The target is DmlR_5, a protein from Alphaproteobacteria, and its sequence here may cover just one domain: MLLHGILLCRRRTNRPGLDIELLRSFSTIAQRGSFAAVAREEGVDPSSVSRRIGALEAEVGVRLFDRTTRRLNLTEAGRLYLERVRTALDALDEAADAARDAISDPSGLLRVTTSVAFGERWLMPRITSFREAHPRVEIGMRLTDAVVDIAAEGIDVALRLGREVEGAFVAARLFDVRYRAVASPGYLDRAGRPDRPADLARHDGILFALPRFGSAWRFRGGPEGPVEEVRPRPALAISNALAIRRAALDGLGVALLADWTIRSDLASGDLVDLFPALEGSATDFDAAAWVVYQSRSYVPARLRAFVDHLRAHR

The starting design is a 68-residue minibinder: MREYAERFPSVKRIYDDGERLTVLFAAGPDDRDVFKVKREAERRGYEFLIQLLDDNGETKIFLRRRAR

Structure prediction before any mutation:
């Protein structure tokens, strides 16, 4: 008779072989850069976390961490191992998501990133209706104008503005971004209203301070119409569209802003659309809004629901 | 690679200029056939460039044969 004791204790109580929890600990420790940080999160002693990693290193047969510095750093072998471990752990998580999605509504944490202005002005109104439709989905948002590597930072979906999306992603165009030249009534009372784009050369410009944006603004009546180009006097250069909006509202000059940034301000009359018959650009009229996420063997229902919601409410 | 992709019923059209391979699917972006074709292309040394979802809900993938 084969005793159940063989099943229960046939292997050592320490599991020196491949253990999923040990691999998750490795991945988490690498991300935090500290055994102590992980120990606090788990409510255990730091020496316990250190021993777990030592066991993993013994099983793999190489050192994964370099402990000779103030910070805990991966070795080269550790970096290579981590990359493959994360891929495997992601596959297991995707399998669990697929099983859970088969029997329940979309749920879980969805991590989203977007620019500050786009997040505040375009995305937030759509979050309300999304939460009503999918109350079990938790949304973690990172609003930043910095470039974000969504894979490295654990981001599930990014909203990006630009001409095109580059990289090994799944992407969908949400809409073409249209820009408007705007100013407050108070500014116009002081400086006069321009009749045409060329008149902006005599106005104070609130410029967007990014390398891809020059000081030249372009205007046209349609995709095949003539393009007028003008350079307002540079009065301010600001790297954040919400701050540009504030400066325009405060009467500091003329701004070129995306229509989704200023929609409510135009409706209230707090900003005036200077050339309603024209569209503007600081580039070549090629900016679009994109939703972007990584290719996966299984896309969680929460991610699918979010992307579909945004595409339905463009 | 073309012969492999053509086996899938969801594959609508293939464009191949020798360096780049584009596969159009009569399917959404999450279809398993899309993932299978992408994975096999990567195994055969193609670089996955991007996957686009168009307005009609169909998807296409863009691949590039690696030089060397």

The site centres on a target strand running through Val170, Ala171 and Ala172. The binder's third strand pairs with it through backbone hydrogen bonds from Gln51 and Leu53. Alongside, the binder's second helix meets a target loop bearing Ser295, Arg296 and Ser297, while binder Asp30 and Asp55 form salt bridges with target Arg304 and Arg314, respectively. Throughout, residues numbered up to 68 are the binder's, and higher numbers are the target's.

Every structure and binding effect described here is computed, and none is measured. Each round alters the best design so far, called the incumbent, and is judged against it.

In the first round, the Gln51→Val change is predicted to hurt binding badly. Gln51 sits in the paired strand, where its backbone bonds to target Phe169 and Ala171 and it rests against Val170. With valine, the model cannot place the binder reliably. Valine usually suits a strand, so something about glutamine's longer, polar side chain may matter, but there are no dependable new contacts to say what.

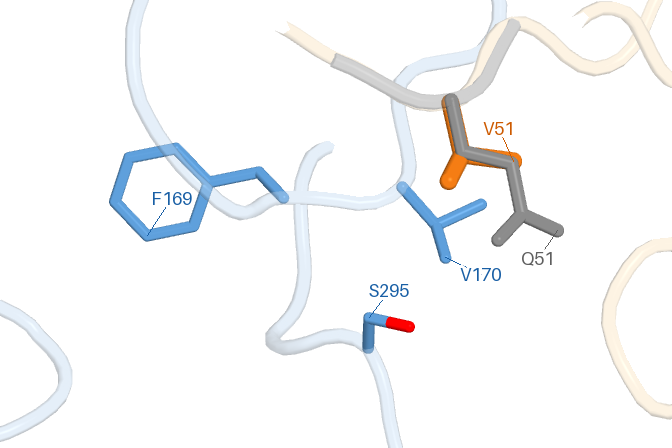
Gln51→Val beside target Phe169, Val170 and Ser295, with the old side chain gray, the new one orange and the target's residues blue. Only one of the repeated predictions is pictured each time, with dashes for its possible hydrogen bonds; a bond that most other predictions lack is treated as absent in the text.

Our model estimates that Arg32→Ala/Phe35→Tyr boosts binding. Both positions lie in the second helix. Alanine gives up arginine's hydrogen bond to the backbone of target Ser297, while tyrosine lies against Arg296 and Ser297 as phenylalanine did. Binder Leu49 also loses its backbone bond to Ala168. Removing a positive charge near an arginine-rich surface may help, though the two changes cannot be credited separately. Both enter the incumbent.

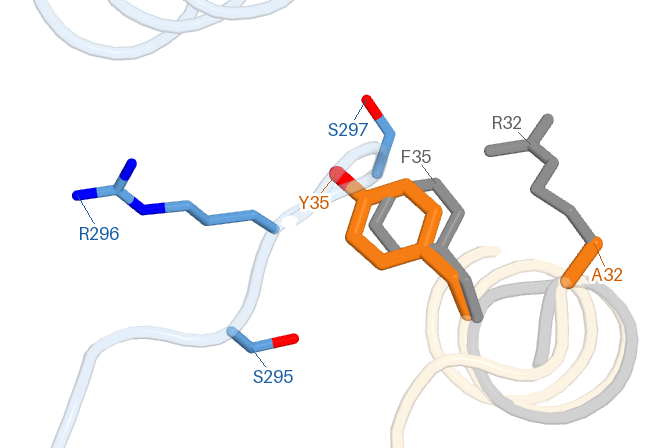
Arg32→Ala/Phe35→Tyr with target Ser295, Arg296 and Ser297.

Put simply, Lys38→Asn/Leu53→Trp is expected to make this binder stick much less tightly. In the helix, asparagine loses lysine's hydrogen bond to target Ser295. On the strand, tryptophan keeps leucine's contacts with Ala171, Ala172 and Arg311 and reaches further, to Arg304 and Val307. Binder Asp31 also replaces Asp30 against Val299 and Arg304, and Ala32 gains a backbone bond to Ser297. The large ring may crowd the target helix, but either change could be responsible.

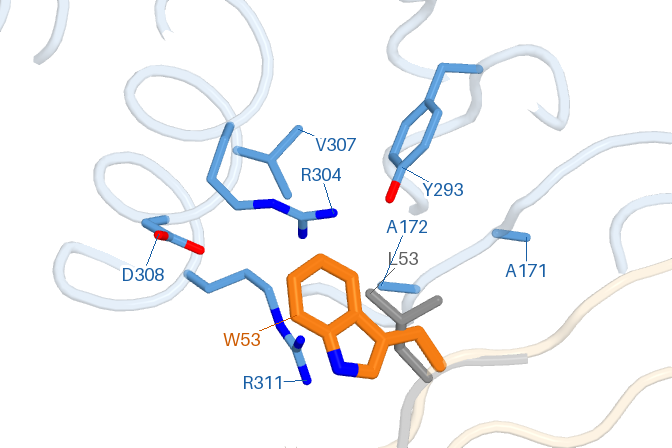
Leu53→Trp among target Ala171, Ala172, Arg304, Val307 and Arg311.

Under Gln51→Ile/Leu52→Val, predicted binding is far worse. Isoleucine preserves the backbone bonds and the contact with target Val170, whereas the shorter valine only grazes Ala171, which leucine lay against. Binder Lys38 loses its hydrogen bond to Ser295, and new contacts from Pro29 and Asp30 do not compensate. This is another setback involving a branched hydrophobic residue at position 51, although this round alone cannot assign the blame.

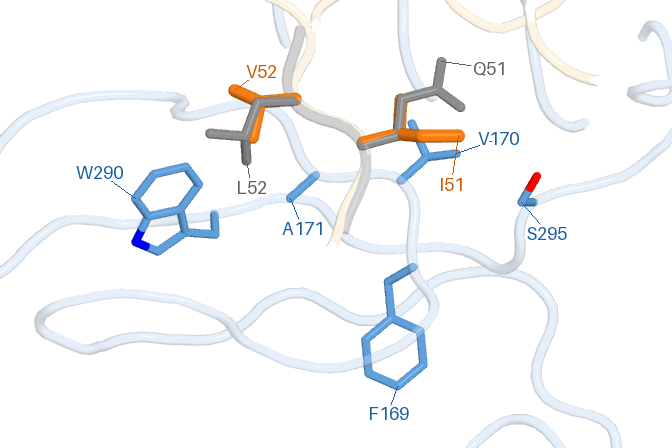
Gln51→Ile/Leu52→Val with target Phe169, Val170, Ala171 and Trp290.

The Leu52→Phe variant performs worse than the incumbent in the model. The ring keeps leucine's contact with target Ala171 and adds one with Trp290, and binder Leu49 regains its backbone bond to Ala168. These apparent gains do not explain the result. Perhaps a rigid ring fits awkwardly beside the paired strands.

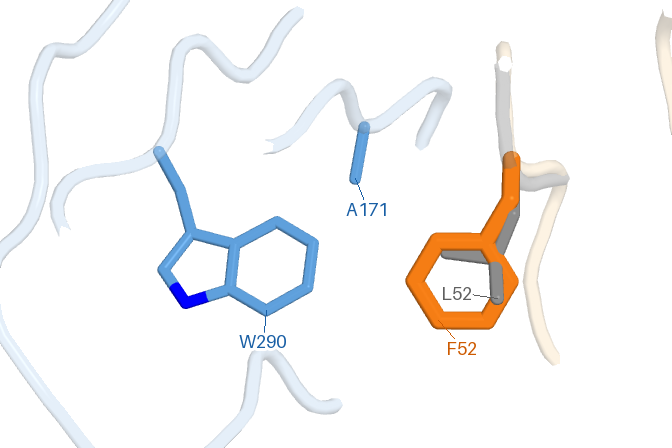
Leu52→Phe beside target Ala171 and Trp290.

The Lys38→Ile change helps predicted binding. Lysine lay against target Ser295 and hydrogen-bonded to it, while isoleucine scarcely reaches it. Elsewhere, binder Asp31 takes over from Asp30 against Val299 and Arg304, Ala32 gains a backbone bond to Ser297, and Leu53 loses contact with Arg311. Shedding another positive charge, or seating the helix better, may be the benefit. The same helix contacts appeared with Lys38→Asn/Leu53→Trp, however, so they do not guarantee improvement. Ile38 is carried forward.

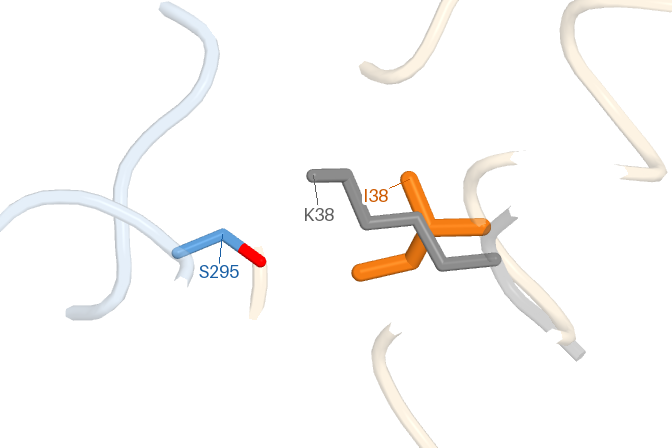
Lys38→Ile beside target Ser295.

Our model estimates that Phe48→Tyr/Gln51→Leu greatly diminishes binding. In the incumbent, Phe48 on the third strand bridges target Ala168 and Ser295, and Gln51 pairs with the target strand. The variant has no trustworthy bound arrangement. An added hydroxyl at position 48 could be hard to accommodate, but losing glutamine, already costly on its own, could be enough.

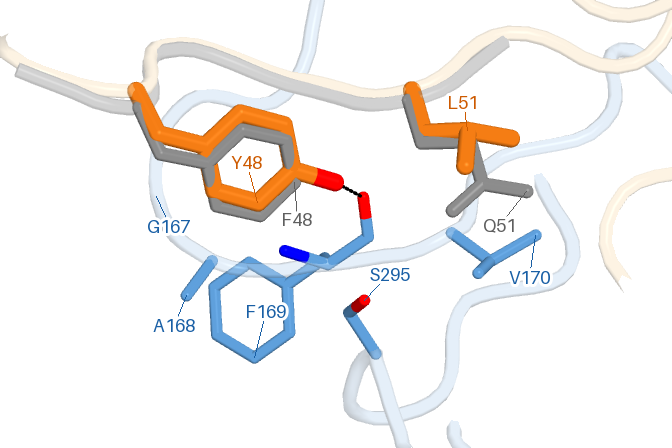
Phe48→Tyr/Gln51→Leu with target Gly167, Ala168, Phe169, Val170 and Ser295.

Phe48→Ile makes the modelled binder stick far less tightly. Isoleucine merely brushes target Gly167 and Ala168 and no longer reaches Ser295. The helix contacts also revert: Asp30 replaces Asp31 at Val299 and Arg304, and Ala32 loses its bond to Ser297. This suggests that the phenyl ring, by spanning two target loops, helps position the whole binder.

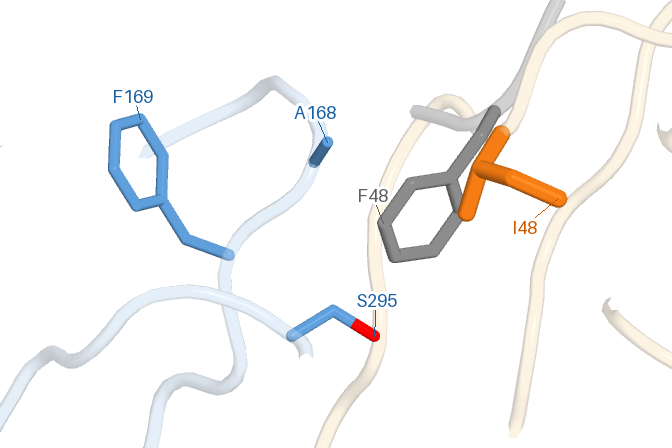
Phe48→Ile with target Ala168, Phe169 and Ser295.

Under Leu52→Val alone, computed binding is essentially unaffected. In this incumbent, leucine only skims target Ala171 and Trp290, and valine still skims Ala171, so little is lost. That points to Gln51→Ile as the likelier cause of the fourth round's setback, although the incumbent has changed since. Leu52 stays.

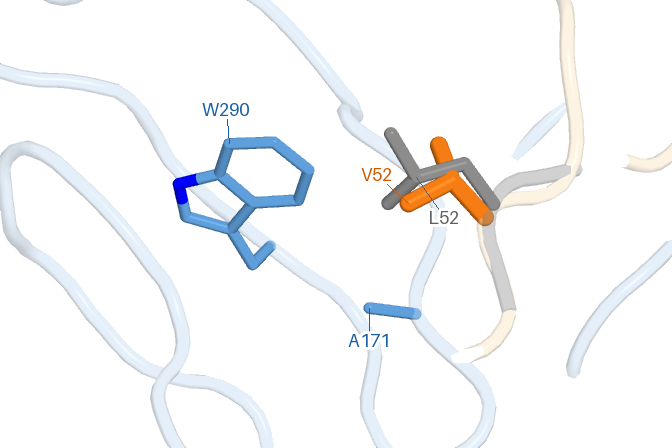
Leu52→Val beside target Ala171 and Trp290.

Against the target, the Leu52→Trp variant is predicted to perform far worse than the incumbent. For all its size, tryptophan makes only glancing contact with Ala171 and loses leucine's light touch on Trp290. With valine tolerated, phenylalanine worse and tryptophan much worse, a reasonable inference is that position 52 has little room for bulk.

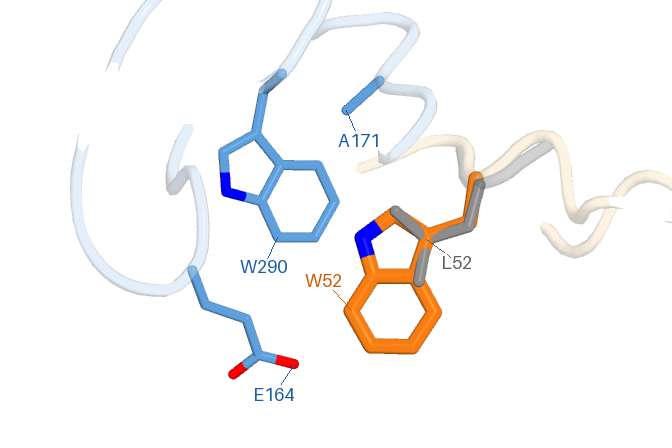
Leu52→Trp with target Glu164, Ala171 and Trp290.

The Phe48→Leu change hurts modelled binding severely. Leucine holds on to target Ala168 but lets go of Ser295, and binder Asp31 and Ala32 lose their contacts just as they did with Ile48. Two aliphatic replacements now behave alike, so hydrophobicity alone seems insufficient here. The ring's reach and flat shape probably matter.

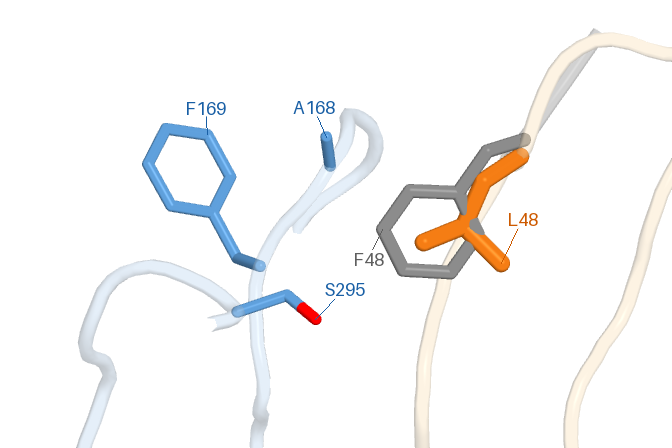
Phe48→Leu with target Ala168, Phe169 and Ser295.

Our model estimates that Leu49→Trp sharply diminishes binding. Leucine, on the third strand, sits lightly against target Gly167 and Ala168. Tryptophan lies against Glu164 and Glu166 instead, and the binder docks differently. A residue with little contact is evidently not always free to grow, perhaps because a large ring disturbs the alignment of the strands.

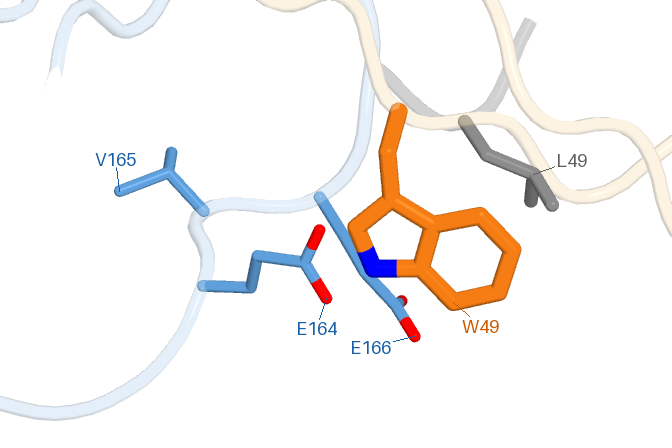
Leu49→Trp with target Glu164, Val165 and Glu166.

In plain terms, Asp31→His is predicted to loosen the binder's grip greatly. Aspartate, in the second helix, rests on target Val299 and forms a salt bridge with Arg304. Histidine finds no lasting partner, and the neighbouring Ala32 loses its backbone bond to Ser297. Binder Asp30 returns to Val299 without restoring the salt bridge. The likely lesson is that a mostly neutral ring cannot replace a negative charge facing arginine.

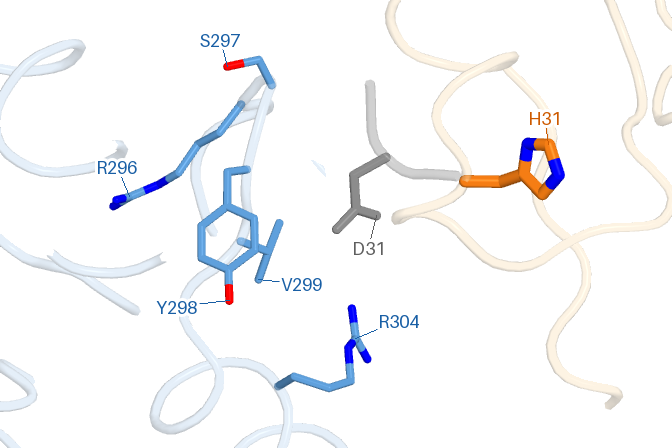
Asp31→His with target Arg296, Ser297, Tyr298, Val299 and Arg304.

Under Pro29→Trp, predicted binding is better. Proline, in the loop before the second helix, had no consistent contact with the target. Tryptophan lightly touches Arg304, and binder Leu53 regains its contact with Arg311. Aromatic rings can interact favorably with arginine, but so faint a contact is a thin explanation, and removing proline's backbone constraint may also contribute. Trp29 joins the incumbent.

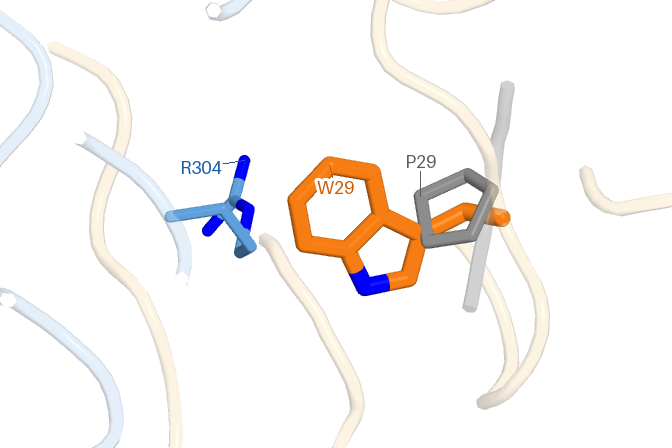
Pro29→Trp beside target Arg304.

The Phe48→Leu/Asp54→Tyr variant is computed to perform worse than the incumbent. Leucine again keeps target Ala168 and loses Ser295. Further along the strand, tyrosine retains aspartate's hydrogen bond to Arg311, which uses the binder's backbone, and Leu49 gains a backbone bond to Gly167. Losing Phe48 is the probable cost. The drop is milder than with Phe48→Leu alone, but Trp29 is now present too, so Tyr54 cannot take the credit.

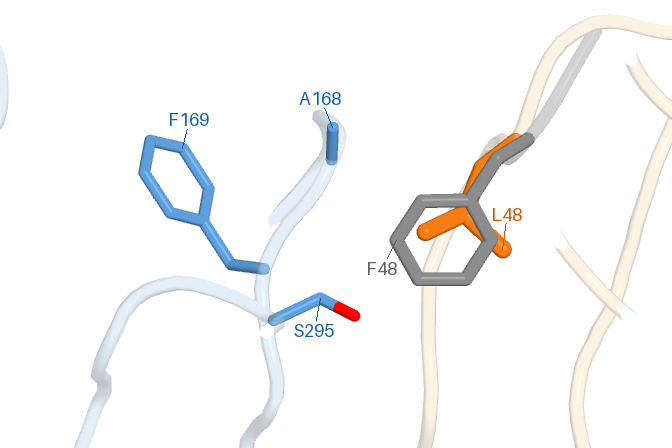
The Phe48→Leu part of this pair, with target Ala168, Phe169 and Ser295.

The best design overall carries Pro29→Trp/Arg32→Ala/Phe35→Tyr/Lys38→Ile. It is predicted to bind far better than the starting design, and its interface is modelled with confidence.

Its sequence is: MREYAERFPSVKRIYDDGERLTVLFAAGWDDADVYKVIREAERRGYEFLIQLLDDNGETKIFLRRRAR

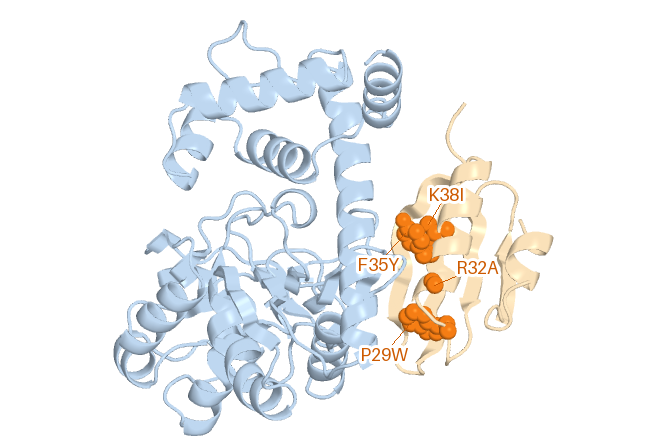
The final complex, with the target pale blue, the binder pale orange and the side chains that differ from the start as orange spheres.

The predictions favor a binder that pairs a strand with target Phe169 through Ala171 and keeps that strand's original side chains. Position 48 prefers phenylalanine, which spans Ala168 and Ser295, and position 51 prefers glutamine, since every variant with a hydrophobic replacement fares much worse. Ile50 and Leu53 supply hydrophobic contacts, and Asp55 forms salt bridges with Arg311 and Arg314, although none of these three is tested on its own.

Around the second helix, the predictions favor an acidic residue at position 31 facing target Arg304, tryptophan at 29 and isoleucine at 38, together with the pairing of a small Ala32 and an aromatic Tyr35 against the Ser297 loop. Less positive charge on this helix seems to suit the target's arginines. They argue against trading Phe48 for an aliphatic residue, removing the charge at 31, or placing bulky aromatics at 49, 52 and possibly 53, even where these add contacts.